Side-chain changes in a nanobody designed against a DUF3828 protein

The nanobody covers a surface of loops and adjoining helical residues on a DUF3828 domain-containing protein from Enterobacterales. The patch is rich in aspartate, interspersed with amide, lysine and hydrophobic side chains.

Target sequence: MRRLFLIAMIFTPLAHAEITAQQQAVKFYNWYIQQAADLKNPLASPNLSRYVESNTYSSLMKAYKADEIDVDYFTKVQNFDDKDWLQHISADKVITDPVCTNVYMTFGQADKKHVSTCFVKEKGEWKIRSVTDIQ

Starting binder: QVQLQESGGGLVQAGGSLRLSCAASGNTSNIYYSGWYRQAPGKEREFVAAIKSDGYTRYADSVKGRFTISRDNAKNTVYLQMNSLKPEDTAVYYCASGLPVYWGQGTQVTVSS

Here is the predicted structure of the unmutated complex.
Amino acid sequence: MRRLFLIAMIFTPLAHAEITAQQQAVKFYNWYIQQAADLKNPLASPNLSRYVESNTYSSLMKAYKADEIDVDYFTKVQNFDDKDWLQHISADKVITDPVCTNVYMTFGQADKKHVSTCFVKEKGEWKIRSVTDIQ
Amino acid sequence: QVQLQESGGGLVQAGGSLRLSCAASGNTSNIYYSGWYRQAPGKEREFVAAIKSDGYTRYADSVKGRFTISRDNAKNTVYLQMNSLKPEDTAVYYCASGLPVYWGQGTQVTVSS
């Protein structure tokens, strides 16, 4: 009397864990602020289009080429202390509405800067649709 | 807002030197980044040099060893010392502040052979 139980272990490949809008926001702002810290122009980087919703990207590039930007679109300041900010990037809360997943960001420790970054899904990835100055 | 005013451009013989100045005025308390860009006729604006408030600098490869960027924080002024000038350095030179989203009006540099 031989009971052979073949346990077929079905190894479903783990799908790549979907990055949250909060994780994408932190990833984006670390990259963006590091570009500035390296004295590079992130607006000239092709990597920017990977983070920004296509209509917003097109409008931003048009304004950039026309010299119509007078404050940074993503941080809402003209200047920032990159050493302080790179050590203090936080996604404090997420508020979802019918249009956006809004990630509330804080930059810096002593003089904090706050923005709300609106994320939407485009081609399965979280992309920035807009940024709102909170302070 | 920060206002930027370039000066010090002109006509110079190849091998010569010029010093450009960029005076900042207005709300200058938070100037952490400053830089120089240039645009030759029919070309896109290109990066030349940048400096941070802590003194860290970056140069385009085409100007390394010939150009030096510096700043005087007390005067809110950034300088570009241009030595060993070549005809290829002929362009309008623009000062930039912060992320390079705000430009001065430009100063012409012409290098003759």

All structures and effects described here are computed, and none is measured in the laboratory. Residues are numbered sequentially along each chain, not by an antibody scheme. Each step changes the parent sequence, meaning the best binder so far, and is compared with it. Changes are carried forward only where stated.

1. A50S replaces a CDR2 alanine that rests against target Leu39. If it is engineered into the binder, the target is predicted to find it a far looser partner. No reliable bound arrangement emerges. A hydroxyl may be poorly suited to this nonpolar contact.

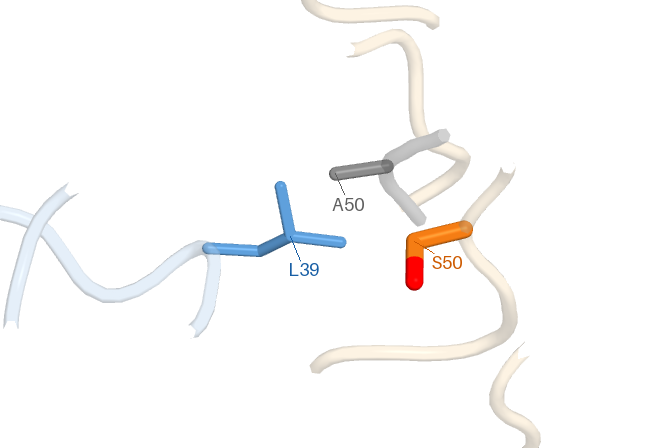
A50S beside target Leu39, with the old side chain gray, the new one orange and the target's residues blue. Only one of the repeated predictions is pictured each time, with dashes for its possible hydrogen bonds; the discussion ignores those that don't recur across predictions.

2. G98D alters a CDR3 glycine that only grazes target Gln78 and Asn79. Following this change, the nanobody is expected to bind more weakly. Its placement becomes uncertain, perhaps because an added carboxylate is unwelcome on an acidic surface, or because there is little room for a side chain.

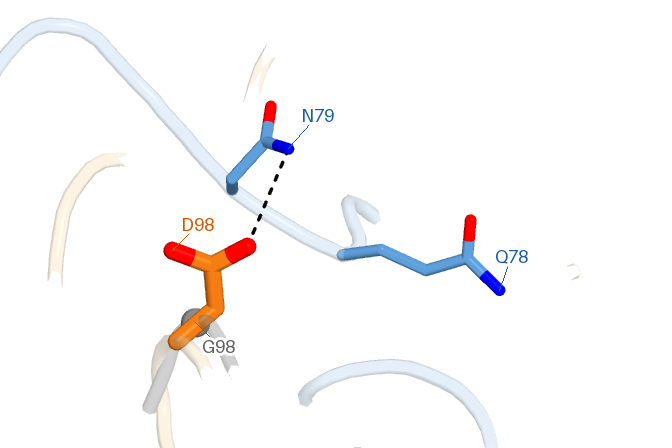
G98D with target Gln78 and Asn79.

3. A50I puts a branched hydrocarbon in place of the alanine against target Leu39. With it, the binder's modelled hold loosens greatly, and no dependable complex is obtained. Since serine also fares poorly, the position probably needs to be both small and nonpolar.

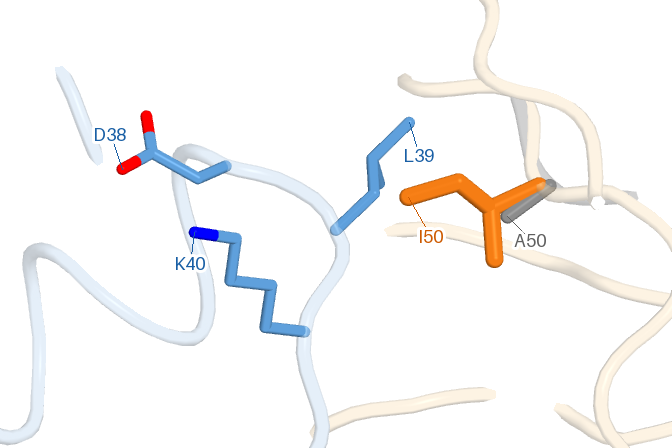
A50I, laid onto the earlier design's pose, with target Asp38, Leu39 and Lys40.

4. R58W and L99W come together. Arg58 in CDR2 lies against target Leu39 and hydrogen-bonds to its backbone, while Leu99 in CDR3 contacts target Tyr32, Ala36, Asp72 and Phe80. Engineering in both makes a much looser predicted partner. The new contacts are unresolved, but either bulky indole could crowd the interface.

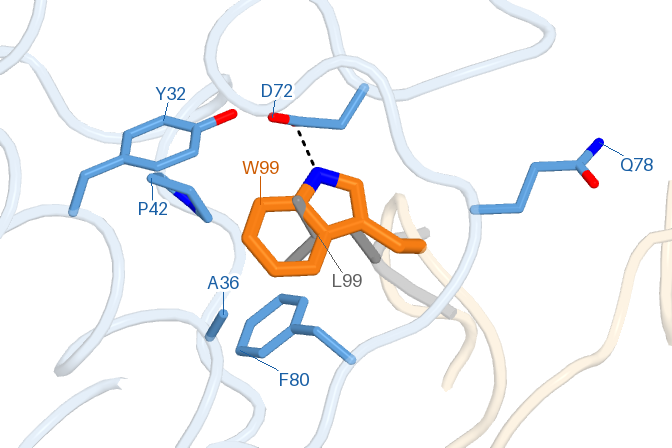
L99W with target Tyr32, Ala36, Asp72 and Phe80.

5. Y33F is paired with P100L. Tyr33 in CDR1 touches target Ala36, Leu39 and Asp82 and hydrogen-bonds to Asn79 and Asp82; Pro100 in CDR3 meets target Asn41. Following these changes, the nanobody is predicted to bind more strongly, and both enter the parent sequence. Phe33 gives up the hydrogen bonds and trades target Leu39 for Phe80, while Leu100 stays on Asn41. Binder Val101 gains target Asp70 and Gln78, Leu99 exchanges Ala36 for Gln78, and Trp103 stops leaning on Asp67. Better aromatic packing or a resettled CDR3 could be responsible.

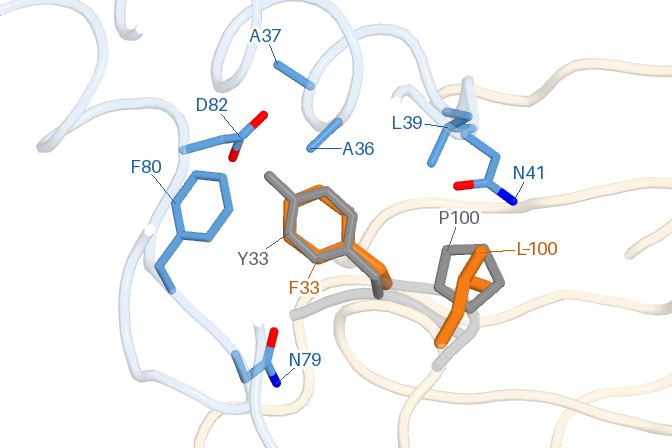
Y33F and P100L with target Ala36, Asn41, Phe80 and Asp82.

6. N30I changes a CDR1 residue whose backbone hydrogen-bonds to target Asn79. With it, the computed hold tightens, and Ile30 joins the parent sequence. The backbone bond persists, so the contacts do not explain the gain.

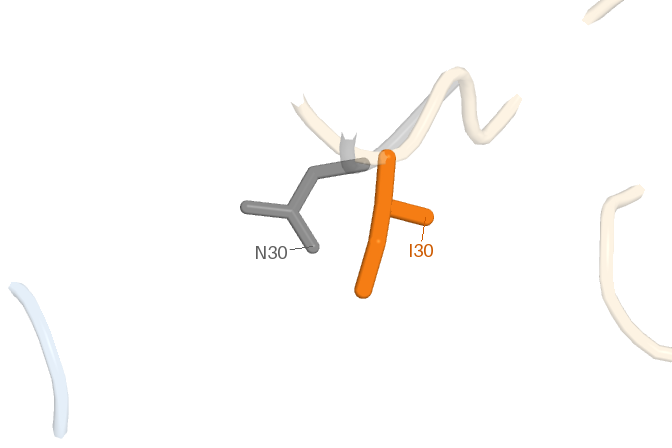
N30I, with no target residue near enough to draw.

7. Y32K accompanies K52R. Binder Tyr32 lies along target Asn79, Phe80 and Asp81, its backbone bonded to Asn79; Lys52 contacts target Ala37 and Leu39 and forms a salt bridge with Asp82. If both are introduced, the target is expected to find the binder a far looser partner. Lys32 pairs with target Asp81 and Arg52 with Asp38, and new hydrogen bonds appear, but the salt bridges to Asp67, Asp82 and Lys83 vanish. The new charge pairs apparently cannot replace the original network and ring packing.

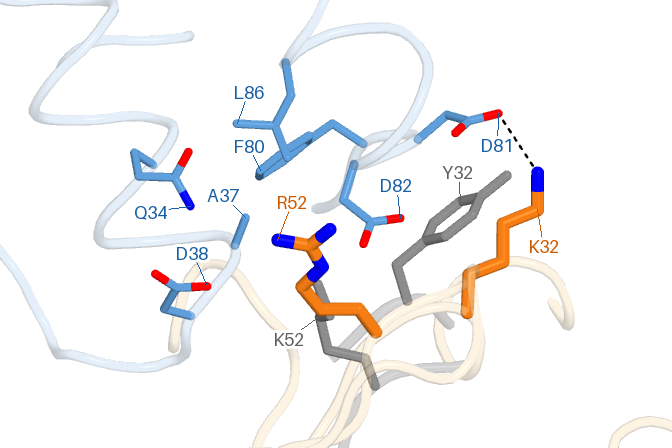
Y32K and K52R with target Asp38, Phe80, Asp81 and Asp82.

8. Y32G and R58P replace the ring lying along target Asn79 to Asp81 and the arginine that, in the parent sequence, bonds to the backbone of target Asp38 and Leu39. Following them, modelled binding is much weaker. The complex is poorly defined; lost side-chain contacts or altered backbone geometry may be the cause.

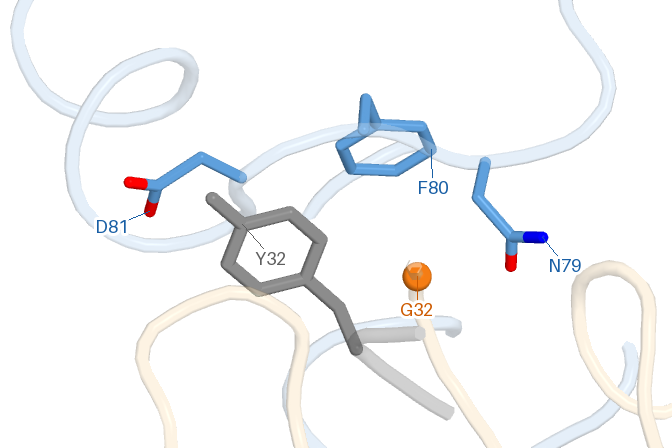
Y32G with target Asn79, Phe80 and Asp81.

9. I31L and R58I alter an isoleucine that brushes target Asn79 and the arginine lying over target Leu39 and Lys40. With both, the predicted hold loosens sharply. Leu31 remains peripheral, Ile58 scarcely reaches Leu39, and the binder shifts, losing its salt bridge to target Asp67. Isoleucine's inability to make arginine's hydrogen bonds is a plausible cause, although it is not tested alone.

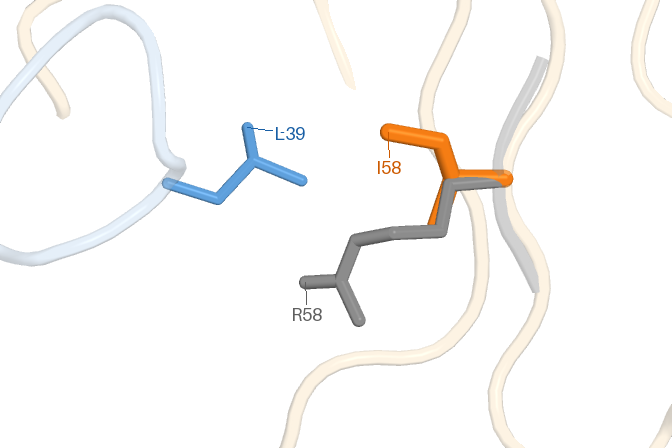
R58I with target Leu39, the old binder laid onto the new pose.

10. L99K replaces the leucine seated among target Asp72, Val77, Gln78 and Phe80. Once it is engineered in, the binder is a far looser partner by prediction. Lys99 keeps Phe80 and a backbone bond to Gln78 and reaches Ala36, but loses the other packing and forms no salt bridge with Asp72. The site seems to prefer a branched hydrocarbon to a charge.

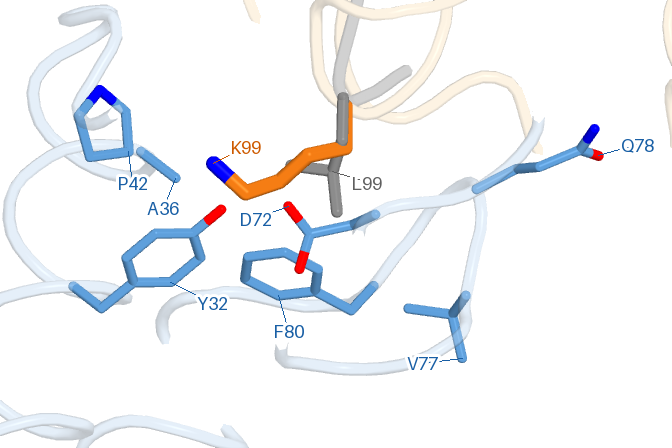
L99K with target Ala36, Asp72, Val77, Gln78 and Phe80.

11. F33T exchanges the ring touching target Ala36, Phe80 and Asp82 for a short polar side chain. Following it, the nanobody is computed to bind much more weakly. Thr33 rests only on target Leu39 and is probably too small to fill the ring's place.

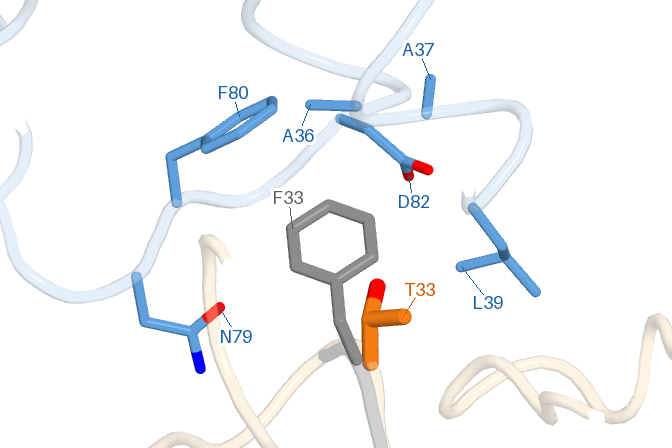
F33T with target Ala36, Leu39, Phe80 and Asp82.

12. Y56R and G98L change a CDR2 tyrosine covering target Asp38 and Leu39 and the glycine near target Gln78 and Asn79. With them, the expected hold loosens greatly, and the binder cannot be placed reliably. Crowding at position 98 would agree with step 2, though losing the tyrosine may also matter.

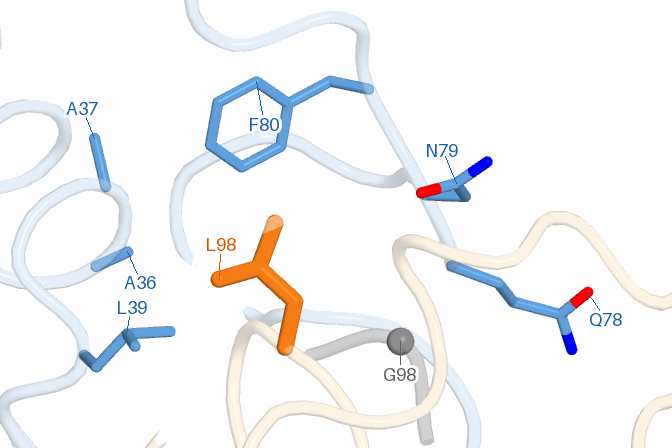
G98L with target Gln78, Asn79 and Phe80.

13. I30N restores the starting residue where the binder's backbone bonds to target Asn79, while F33S replaces the ring against target Ala36, Phe80 and Asp82. If both are made, the target is predicted to find a much looser partner. Asn30 keeps the bond, but Ser33 only skims target Leu39 and Asn79. Steps 6 and 11 suggest that both changes contribute.

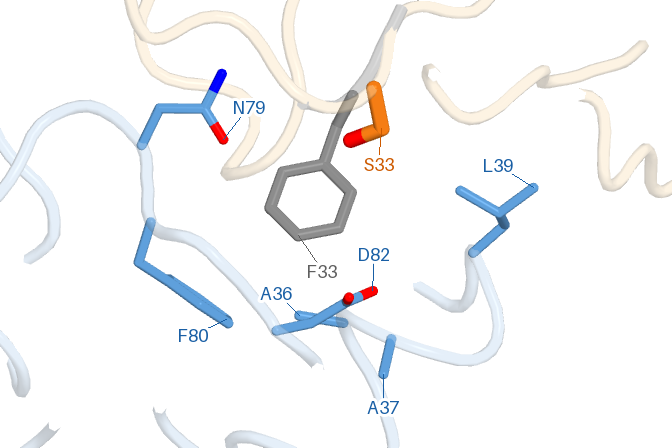
F33S with target Ala36, Leu39, Asn79 and Phe80.

14. Y56L and T57Y alter the tyrosine over target Asp38 and Leu39 and a threonine at the fringe of Leu39. Following the pair, computed binding is far weaker. Both new residues make only glancing contact, while binder Lys52 and Leu99 lose packing against target Ala37 and Gln78, respectively. A ring at position 57 apparently cannot stand in for one at 56.

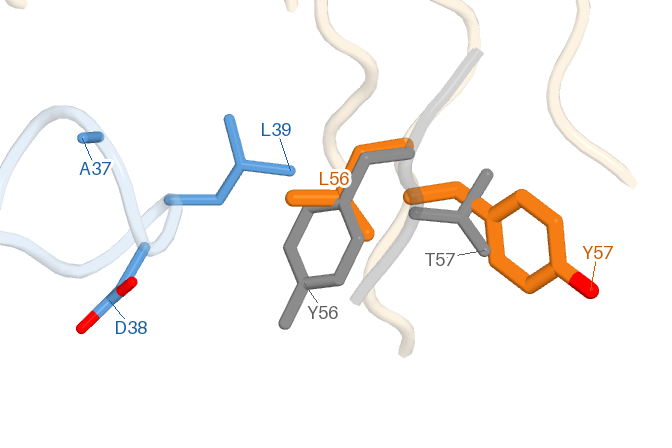
Y56L and T57Y with target Ala37, Asp38 and Leu39.

15. Y32R alone replaces the binder tyrosine along target Asn79, Phe80 and Asp81. With it, the modelled hold becomes much looser. Arg32 still meets Asn79 and Asp81 but loses Phe80 and the backbone bond to Asn79. Together with the lysine and glycine variants, this suggests that an aromatic face serves better here than a positive charge.

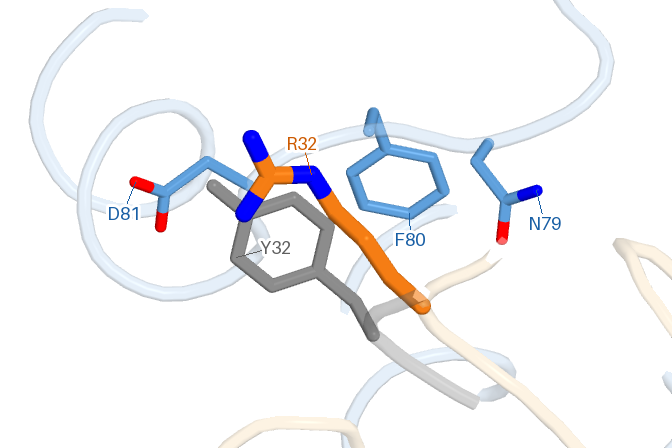
Y32R with target Asn79, Phe80 and Asp81.

16. I31L and Y56L combine changes to the isoleucine near target Asn79 and the tyrosine on target Asp38 and Leu39. Engineering them in gives a far looser predicted partner, with no well-defined complex. Every variant lacking Tyr56 fares poorly, which points to its ring, but each carries a second change.

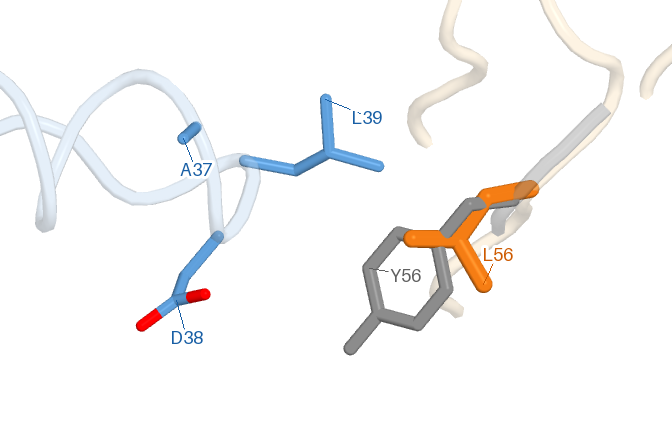
Y56L with target Ala37, Asp38 and Leu39.

17. S53T and T57S modify a CDR2 serine with no persistent target contact and the threonine grazing target Leu39. Following them, the nanobody is predicted to bind more strongly, and both are kept. Neither gains a contact, and binder Lys52 loses its packing against target Ala37, leaving the improvement unexplained.

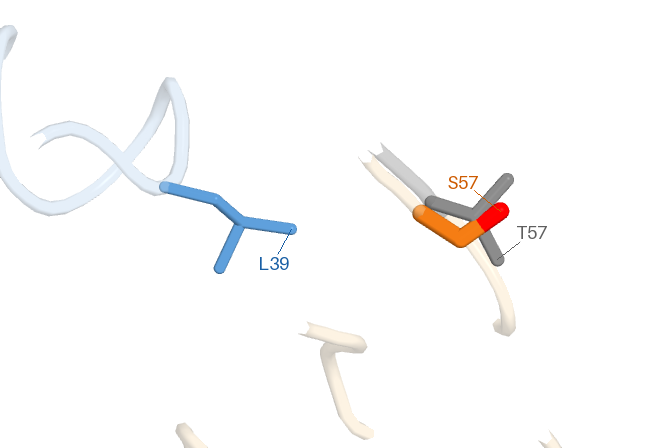
T57S with target Leu39.

The best design overall carries N30I, Y33F, S53T, T57S and P100L. It is predicted to bind far better than the starting binder, through a confidently modelled interface.

Final binder: QVQLQESGGGLVQAGGSLRLSCAASGNTSIIYFSGWYRQAPGKEREFVAAIKTDGYSRYADSVKGRFTISRDNAKNTVYLQMNSLKPEDTAVYYCASGLLVYWGQGTQVTVSS

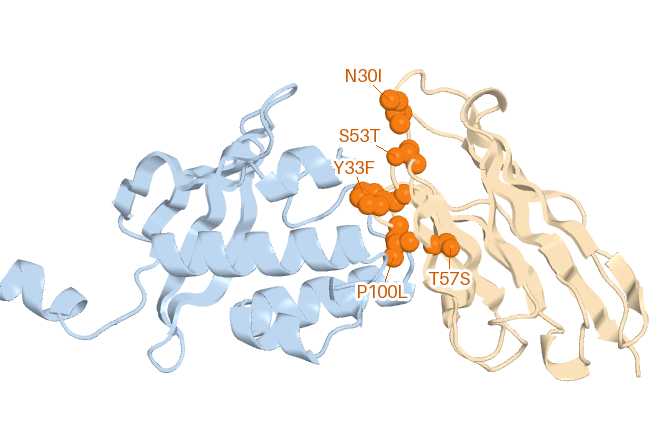
The whole final complex, with the target pale blue, the binder pale orange and side chains that differ from the start as orange spheres.

The predictions favor aromatic and aliphatic packing around target Phe80, supplied by binder Tyr32, Phe33 and Leu99. Around target Leu39, they favor a small nonpolar Ala50 and, less certainly, an aromatic Tyr56 and a long, hydrogen-bonding Arg58. Binder Val101 and Tyr102 cover target Gln78, and the CDR1 backbone bonds to target Asn79. The best design also retains salt bridges from binder Arg45, Lys52 and Asp54 to target Asp67, Asp82 and Lys83, respectively.

The predictions disfavor shrinking binder residue 33, enlarging Ala50 or adding a side chain at Gly98. Despite the target's acidity, they also disfavor trading binder Tyr32 or Leu99 for a positive charge.